# Fitting a helical minibinder to a DUF3077 domain-containing protein

This site poses the problem of covering a long, greasy helical surface that has polar and charged groups scattered around it. Leucine, methionine and aromatic side chains offer plenty of hydrocarbon to bury, but any polar neighbour that loses its water needs another partner. The target is a DUF3077 domain-containing protein, possibly just one domain of it, and the binder is a 74-residue minibinder.

Target sequence: MSGVITHAYTPWLNVDVMSEQECRAALKDLLQEAFAKDQQLIELKIGSHKLNDMLVKLLDLFISENYSKLHAEMKPMAEYLQEQRAAKAARKVH

Starting binder: MSKKIKKKLQGFIVGLQTDQPVNVDELKDILKEAAGKGDEQYLEVFFALLDARESKPDKAEKIVSSTFSSLEKS

In silico complex, binder last:
């Protein structure tokens, strides 16, 4: 008798009433989900290091009072943030 | 900017480089104090990056990666 354990998120498994085959399938699905989440965490950690590097770069330029380079480095990010605000404001109006 | 403020900011740089906890509220206050008129838009970028770092790492990665990839192509 085979059962199907639905999808990537199953917080309430009842192993006491599941067959051995159902438990093996659920374990396989949970391991695959855990691996996918670990990959997502690795990608987020890489982005966190890139964010820290950018912050250090910007702070160093600010301390050195190199506002010309500071402005140049920040301009694309400032434009991105303005675009995100404009998109949110347009959605709120409609 | 005063030498006291520069030393404090250099301390935050070391914390970021060593993955140590950073007092974000204190850093924001120091940046506000150090900024003059005409720098308010750049405080906004600093604050957005700091807020994203503290609360939404995936959002912070998208901000940096999105703009960083664009800069590399140009």
């Amino acid at each position: 008798m085979s059962g199907v354990i639905t999808h990537a998120y199953t917080p309430w498994l009842n192993v006491d009433v599941m067959s051995e085959q159902e438990c093996r399938a659920a374990l396989k699905d949970l391991l695959q989900e855990a691996f996918a989440k670990d990959q997502q965490l690795i990608e987020l950690k890489i982005g966190s290091h890139k964010l820290n590097d950018m912050l250090v770069k910007l702070l160093d330029l600010f301390i050195s009072e190199n506002y010309s380079k500071l402005h140049a480095e920040m301009k694309p990010m400032a434009e991105y943030l303005q675009e995100q605000r404009a998109a949110k404001a347009a959605r709120k109006v409609h | 900017m005063s030498k006291k403020i520069k030393k404090k900011l250099q301390g935050f740089i070391v914390g970021l480089q060593t993955d140590q906890p950073v007092n974000v509220d204190e850093l924001k206050d120091i940046l506000k104090e150090a900024a003059g008129k005409g720098d308010e838009q750049y405080l906004e970028v600093f604050f957005a990056l700091l807020d994203a770092r503290e609360s939404k790492p995936d959002k912070a990665e998208k901000i940096v990666s999105s703009t960083f990839s664009s800069l590399e192509k140009s």

All structures and binding outcomes here are computed predictions, and none comes from an experiment.

In the starting model, the binder's first helix lays L9, I13 and L16 along the target's L55 to I63 stretch. The second helix brings L31 and A34 against target F62. The third sets V45, F46 and L49 against a surface that includes target L55, L58, M74 and M77. Each mutant is made from the best design so far, which I call the reference, and is compared with it. Edited positions always belong to the binder.

## 1. Position 13

The edit I to V at position 13 is predicted to be affinity-neutral. In the first helix, isoleucine touches target V56, L59 and D60. Valine, a carbon shorter, keeps the hydrophobic partners and lets go of D60, while several contacts elsewhere come and go. The extra carbon seems dispensable, but removing it gains nothing, so the starting design remains the reference.

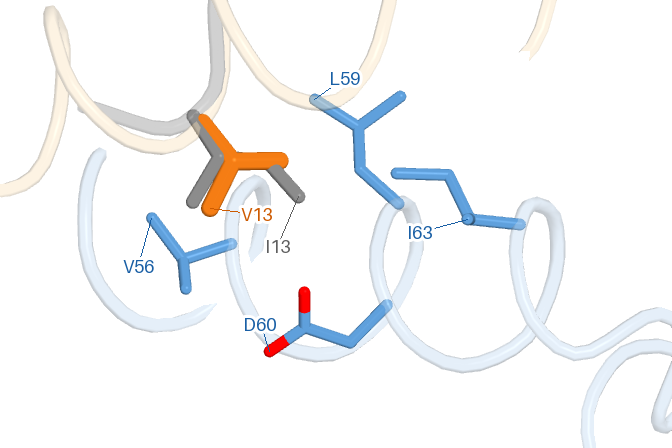
I to V at position 13 beside target V56, L59, D60 and I63, with the old side chain gray, the new one orange and target residues blue. Throughout, dashed lines are the polar contacts of just the one model drawn; only those that persist from model to model count as bonds in the text.

## 2. Position 65

The mutant with S to Y at position 65 is expected to be just as able to bind the target. This third-helix serine only grazes target K50, and tyrosine finds no lasting partner. A large ring presumably offers little with nothing to lie against, and serine stays.

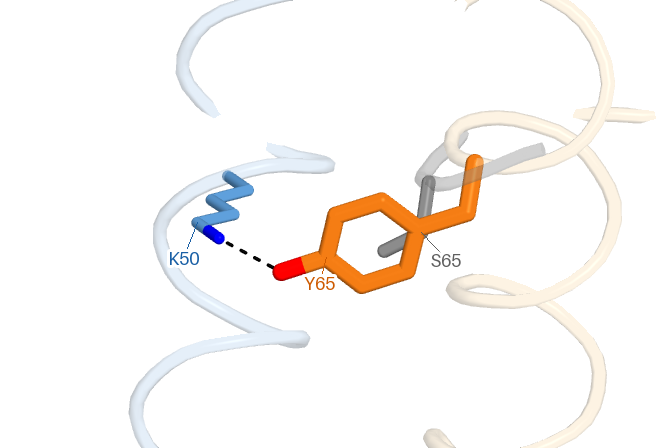
S to Y at position 65, shown with target K50.

## 3. Position 42

Judged against the reference, Y to T at position 42 confers improved predicted binding. Early in the third helix, tyrosine rests against target H71 and M74. Threonine keeps the methionine contact and forms a hydrogen bond to H71. Binder D39 now hydrogen-bonds to that histidine too, while binder Q41 reaches target A78 and binder F46 reaches target F62.

My reading is that a compact hydroxyl-bearing side chain suits the histidine and lets neighbouring residues settle against the target. This mutant becomes the reference, and T42 is carried forward.

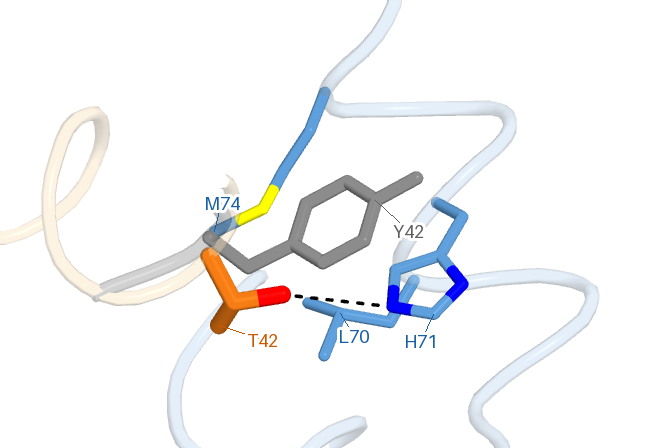
Y to T at position 42, shown with target L70, H71 and M74.

## 4. Position 36

For G to K at position 36, the computed verdict is affinity-neutral. The glycine, in the loop after the second helix, has no stable target contact. Lysine leans on target Y67, and binder D39 adds packing against target H71. These additions may be too exposed to count for much, and the edit is not kept.

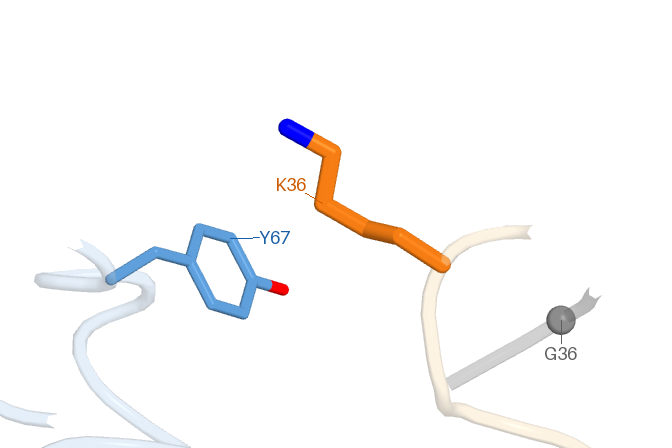
G to K at position 36 near target Y67, with the old binder laid onto the new pose.

## 5. Position 60

Changing A to M at position 60 is predicted to leave the binder equally able to bind. This third-helix alanine touches target L51, and methionine extends the contact to target G47 and S48. The cost of ordering a flexible side chain may offset the added surface. The reference is unchanged.

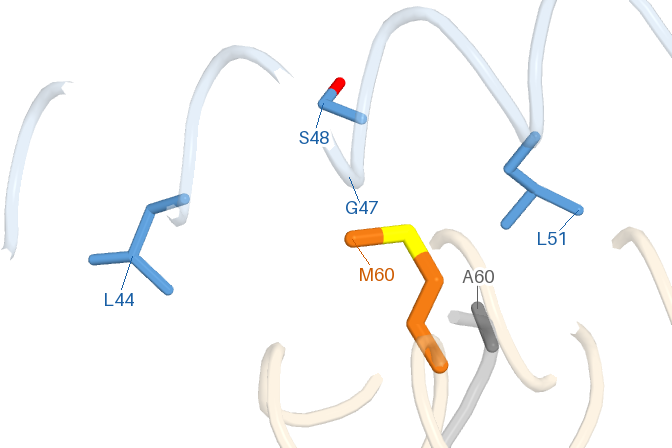
A to M at position 60, shown with target L44, G47, S48 and L51.

## 6. Positions 13, 46 and 50

Against the reference, I to L at position 13, F to N at position 46 and L to F at position 50 together confer greatly diminished predicted binding. In the reference, I13 meets target V56 and L59, F46 sits among target L58, L59, F62 and M74, and L50 touches target L55. The mutant cannot be placed reliably, so there are no new contacts to read. A polar amide in the ring's hydrophobic seat is a natural suspect, but the three effects cannot be separated. None of the edits is kept.

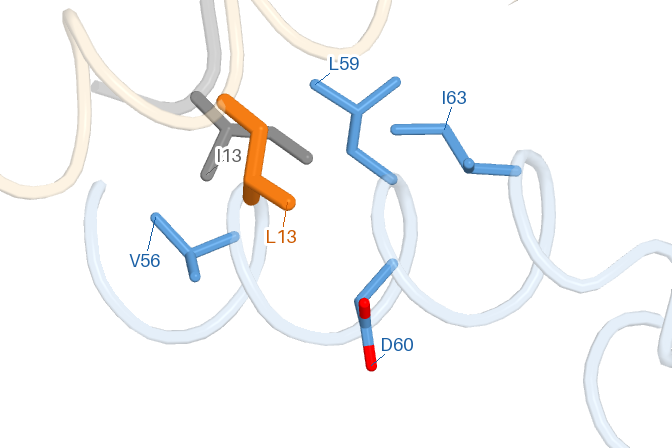
I to L at position 13, shown with target V56, L59, D60 and I63.

## 7. Position 46

On its own, F to A at position 46 is modelled as affinity-reducing. The ring spans target L58, L59, F62 and M74, whereas alanine reaches only L58. Other binder residues pick up contacts, including L31 with target L59 and T42 with target L70, while R53 loses its packing against target L51. The gains apparently cannot replace the buried ring, so F46 stays.

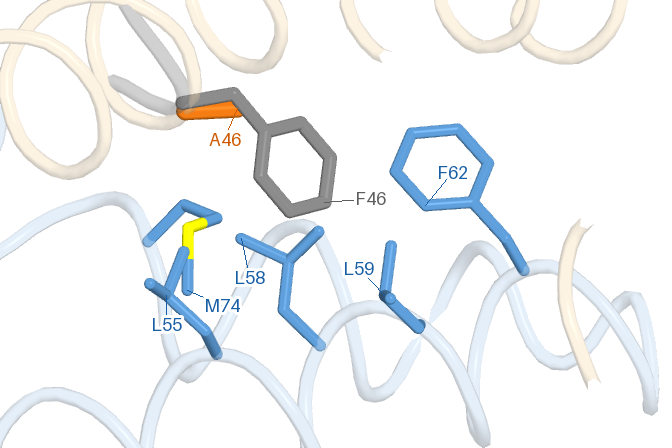
F to A at position 46, shown with target L55, L58, L59, F62 and M74.

## 8. Position 19

With D to S at position 19, the binder is expected to bind about as well as before. Aspartate, in the loop after the first helix, hydrogen-bonds to target N52. Serine gives that up and merely brushes target H49, while binder I13 gains contact with target I63. The bond seems to be worth little, perhaps because water can substitute. The reference keeps D19.

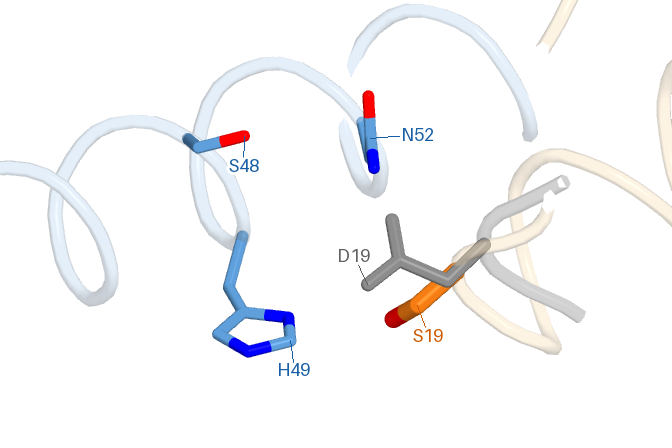
D to S at position 19, shown with target S48, H49 and N52.

## 9. Positions 9, 13 and 61

Relative to the reference, L to S at position 9, I to A at position 13 and E to D at position 61 confer much weaker predicted binding. Beforehand, L9 covers target F62 and I63, I13 covers target V56 and L59, and E61 in the third helix touches target G47. No trustworthy arrangement emerges for the mutant. Stripping two large hydrophobic side chains from the first helix is the likeliest cause, though no single edit can be blamed. All three are dropped.

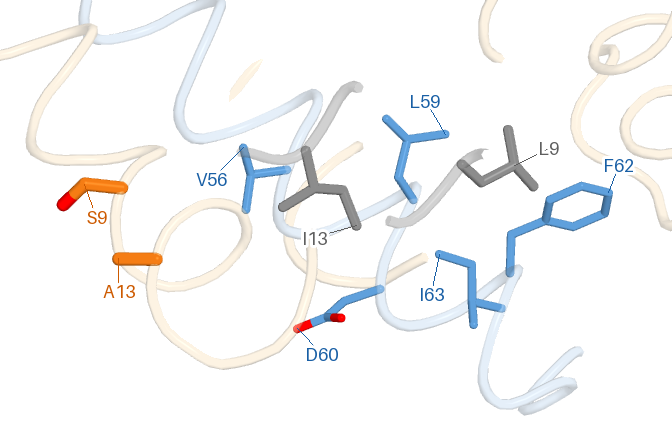
I to A at position 13 and L to S at position 9 near target V56, L59, D60, F62 and I63, with the mutant laid onto the earlier design's pose.

## 10. Position 53

The prediction for R to Y at position 53 is affinity-neutral. From the third helix, arginine lies against target L51 and hydrogen-bonds to target N52. Tyrosine touches target L55 instead, and the binder shifts, losing the contacts of its V64 with target L51 and its T67 with target M77. This looks like an even trade, suggesting that the arginine is not essential. The reference stands.

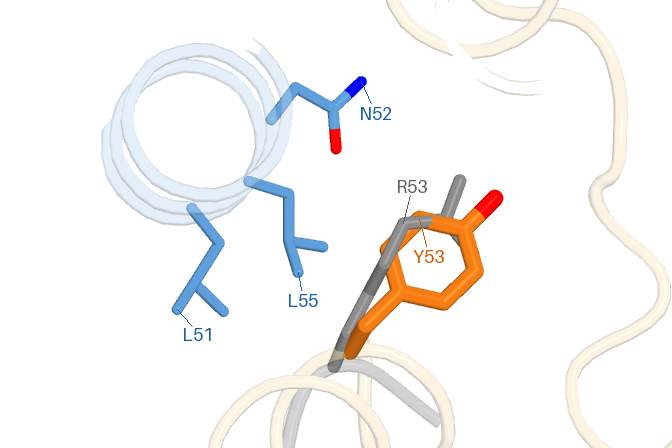
R to Y at position 53, shown with target L51, N52 and L55.

## 11. Positions 58, 68 and 72

The mutant combining D to N at position 58, F to Y at position 68 and E to N at position 72 is predicted to be just as able to bind. D58 in the third helix only skims target L44. In the tail, F68 lies against target M54, E73, P76 and M77, and E72 has no persistent partner. None of the replacements holds a steady contact. Losing the ring's packing might be expected to hurt, so the contacts do not explain this result. The edits are not retained.

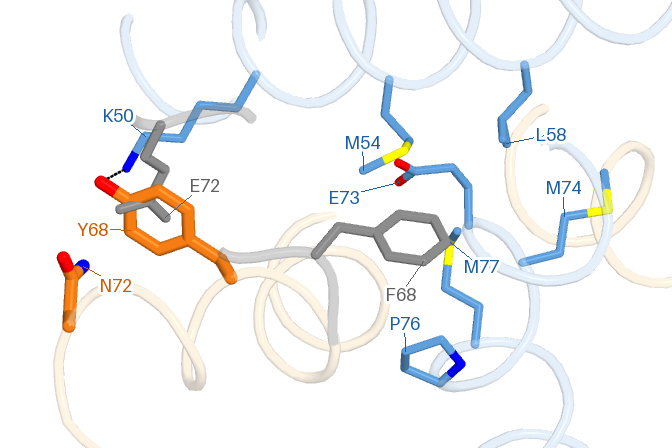
F to Y at position 68 and E to N at position 72, shown with target residues including M54, E73, P76 and M77.

## 12. Positions 34, 46 and 50

Compared with the reference, A to V at position 34, F to L at position 46 and L to Q at position 50 confer sharply diminished computed binding. The original residues all meet hydrophobic partners: target F62 for A34, the patch around target L58 and L59 for F46, and target L55 for L50. The mutant's placement is too uncertain to interpret. Crowding at 34, loss of the ring at 46 and polarity at 50 could each contribute, and the set is discarded.

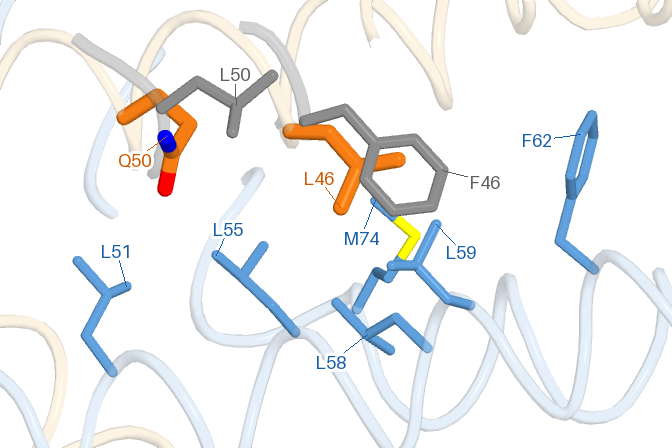
F to L at position 46 and L to Q at position 50, shown with target L51, L55, L58, L59, F62 and M74.

## 13. Position 31

The edit L to K at position 31 is predicted to be strongly affinity-reducing. Leucine in the second helix presses against target F62, and with lysine there is no dependable model of the complex. I infer that a charge is costly in this nonpolar setting, either at the interface or in the packing of the binder's own helices. L31 stays.

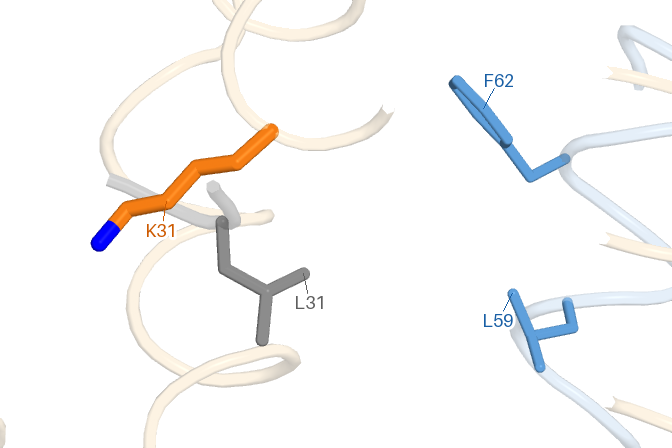
L to K at position 31, shown with target L59 and F62.

## 14. Positions 42, 53 and 70

Together, T to Y at position 42, R to Q at position 53 and S to D at position 70 are expected to leave the binder less able to bind. Tyrosine touches target F62, L70, H71 and M74 but lacks threonine's hydrogen bond to H71. Glutamine preserves arginine's contacts with target L51 and N52, and tail position 70 has no steady partner either way. Among other changes, binder D19 loses its bond to target N52.

Mutant 3 points to the returning tyrosine as a likely cause despite its broader packing, although the other edits may contribute. The reference is retained.

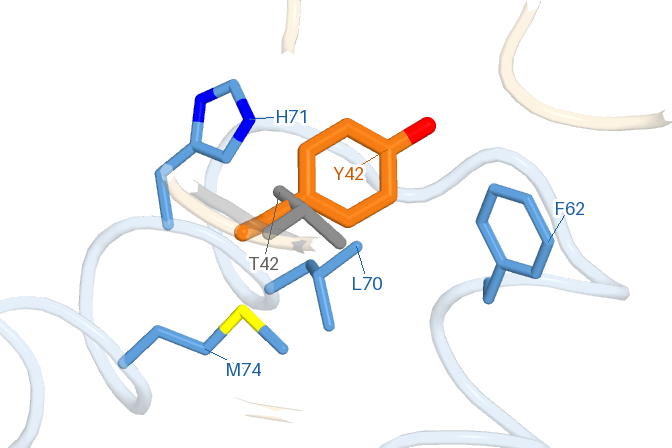
T to Y at position 42, shown with target F62, L70, H71 and M74.

## 15. Positions 36, 56 and 60

Judged against the reference, G to K at position 36, K to I at position 56 and A to M at position 60 confer greatly improved predicted binding. K36 again reaches target Y67, which glycine does not. In the third helix, I56 meets target S48, where lysine has no lasting contact. The binder shifts, and position 60 exchanges target L51 for target L41 and L44.

Binder A52 now covers target L51 as binder L49 and V64 leave it. Binder K59 meets target L44, and binder I63 gains a backbone hydrogen bond with target K37.

The edits at 36 and 60 are each neutral alone, and the edit at 56 is untested alone. Isoleucine may therefore act by itself or cooperate with the others, perhaps by favoring a pose in which methionine finds the leucines. All three edits enter the new reference.

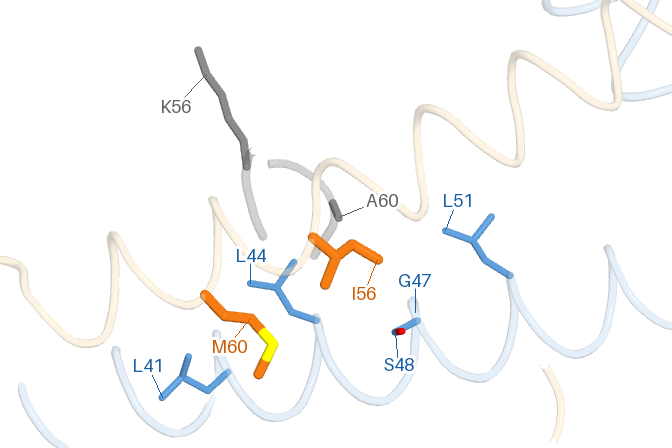
A to M at position 60 and K to I at position 56 near target L41, L44, G47, S48 and L51, with the old binder laid onto the new pose.

## 16. Position 46

For F to T at position 46, the computed verdict is strongly affinity-reducing. Phenylalanine still sits among target L58, L59, F62 and M74 in the reference, while the mutant has no credible placement. The loss is larger than for alanine in the earlier reference, so size may not be the whole story: threonine also brings a hydroxyl into a greasy site and a beta branch into a helix. F46 is kept.

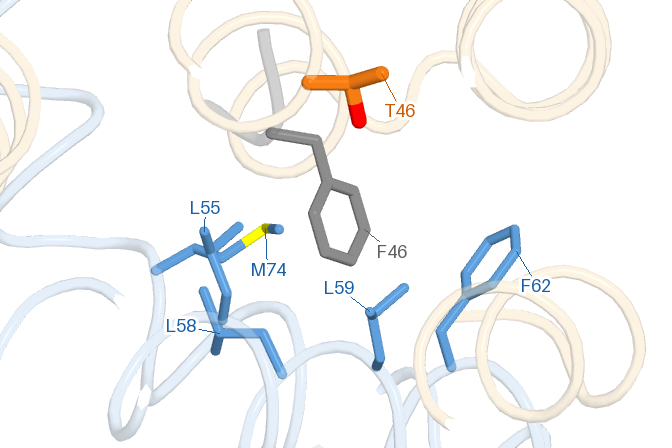
F to T at position 46 near target L55, L58, L59, F62 and M74, with the mutant laid onto the earlier design's pose.

## The resulting design

The best design overall is mutant 15: MSKKIKKKLQGFIVGLQTDQPVNVDELKDILKEAAKKGDEQTLEVFFALLDARESIPDKMEKIVSSTFSSLEKS

It carries K36, T42, I56 and M60, and is predicted to bind far better than the start, with a confidently modelled interface. Its tail, initially beside target P76, M77 and Y80, now lies near target L30, E33 and K37, although no mutant isolates the value of that move.

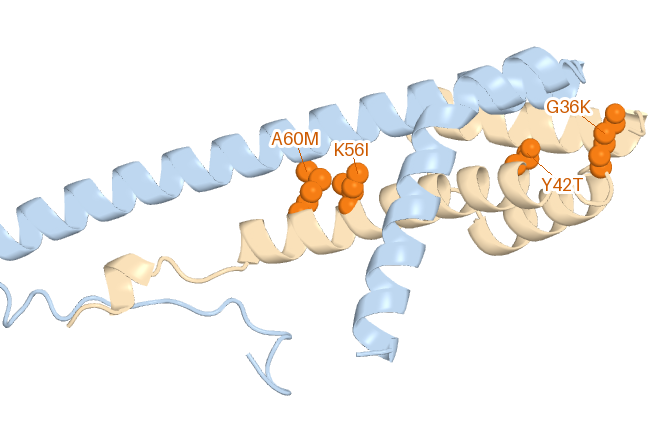
The whole final complex, with the target pale blue, the binder pale orange and side chains that differ from the start as orange spheres.

## What this target wants from a binder

The predictions favor a hydrophobic core over target L58, L59, F62 and M74. The clearest evidence is for phenylalanine at binder position 46, where every mutant with a replacement fares worse, and for leucine over lysine at 31. Nonpolar side chains at binder positions 9, 13 and 50 and a small one at 34 also appear favored, though that rests on combined edits, and valine is tolerated at 13.

Around this core, the predictions prefer threonine to tyrosine at 42, where it can hydrogen-bond to target H71. They also favor binder K36, I56 and M60 as a set, reaching target Y67 on one side and target L41, L44 and S48 on the other. Binder positions 19, 53 and 65 accept the single edits tried, and an extra contact alone often changes nothing. The things to avoid, by these predictions, are a small or polar residue at 46, a charge like lysine's at 31, and several simultaneous changes that thin out the hydrophobic face.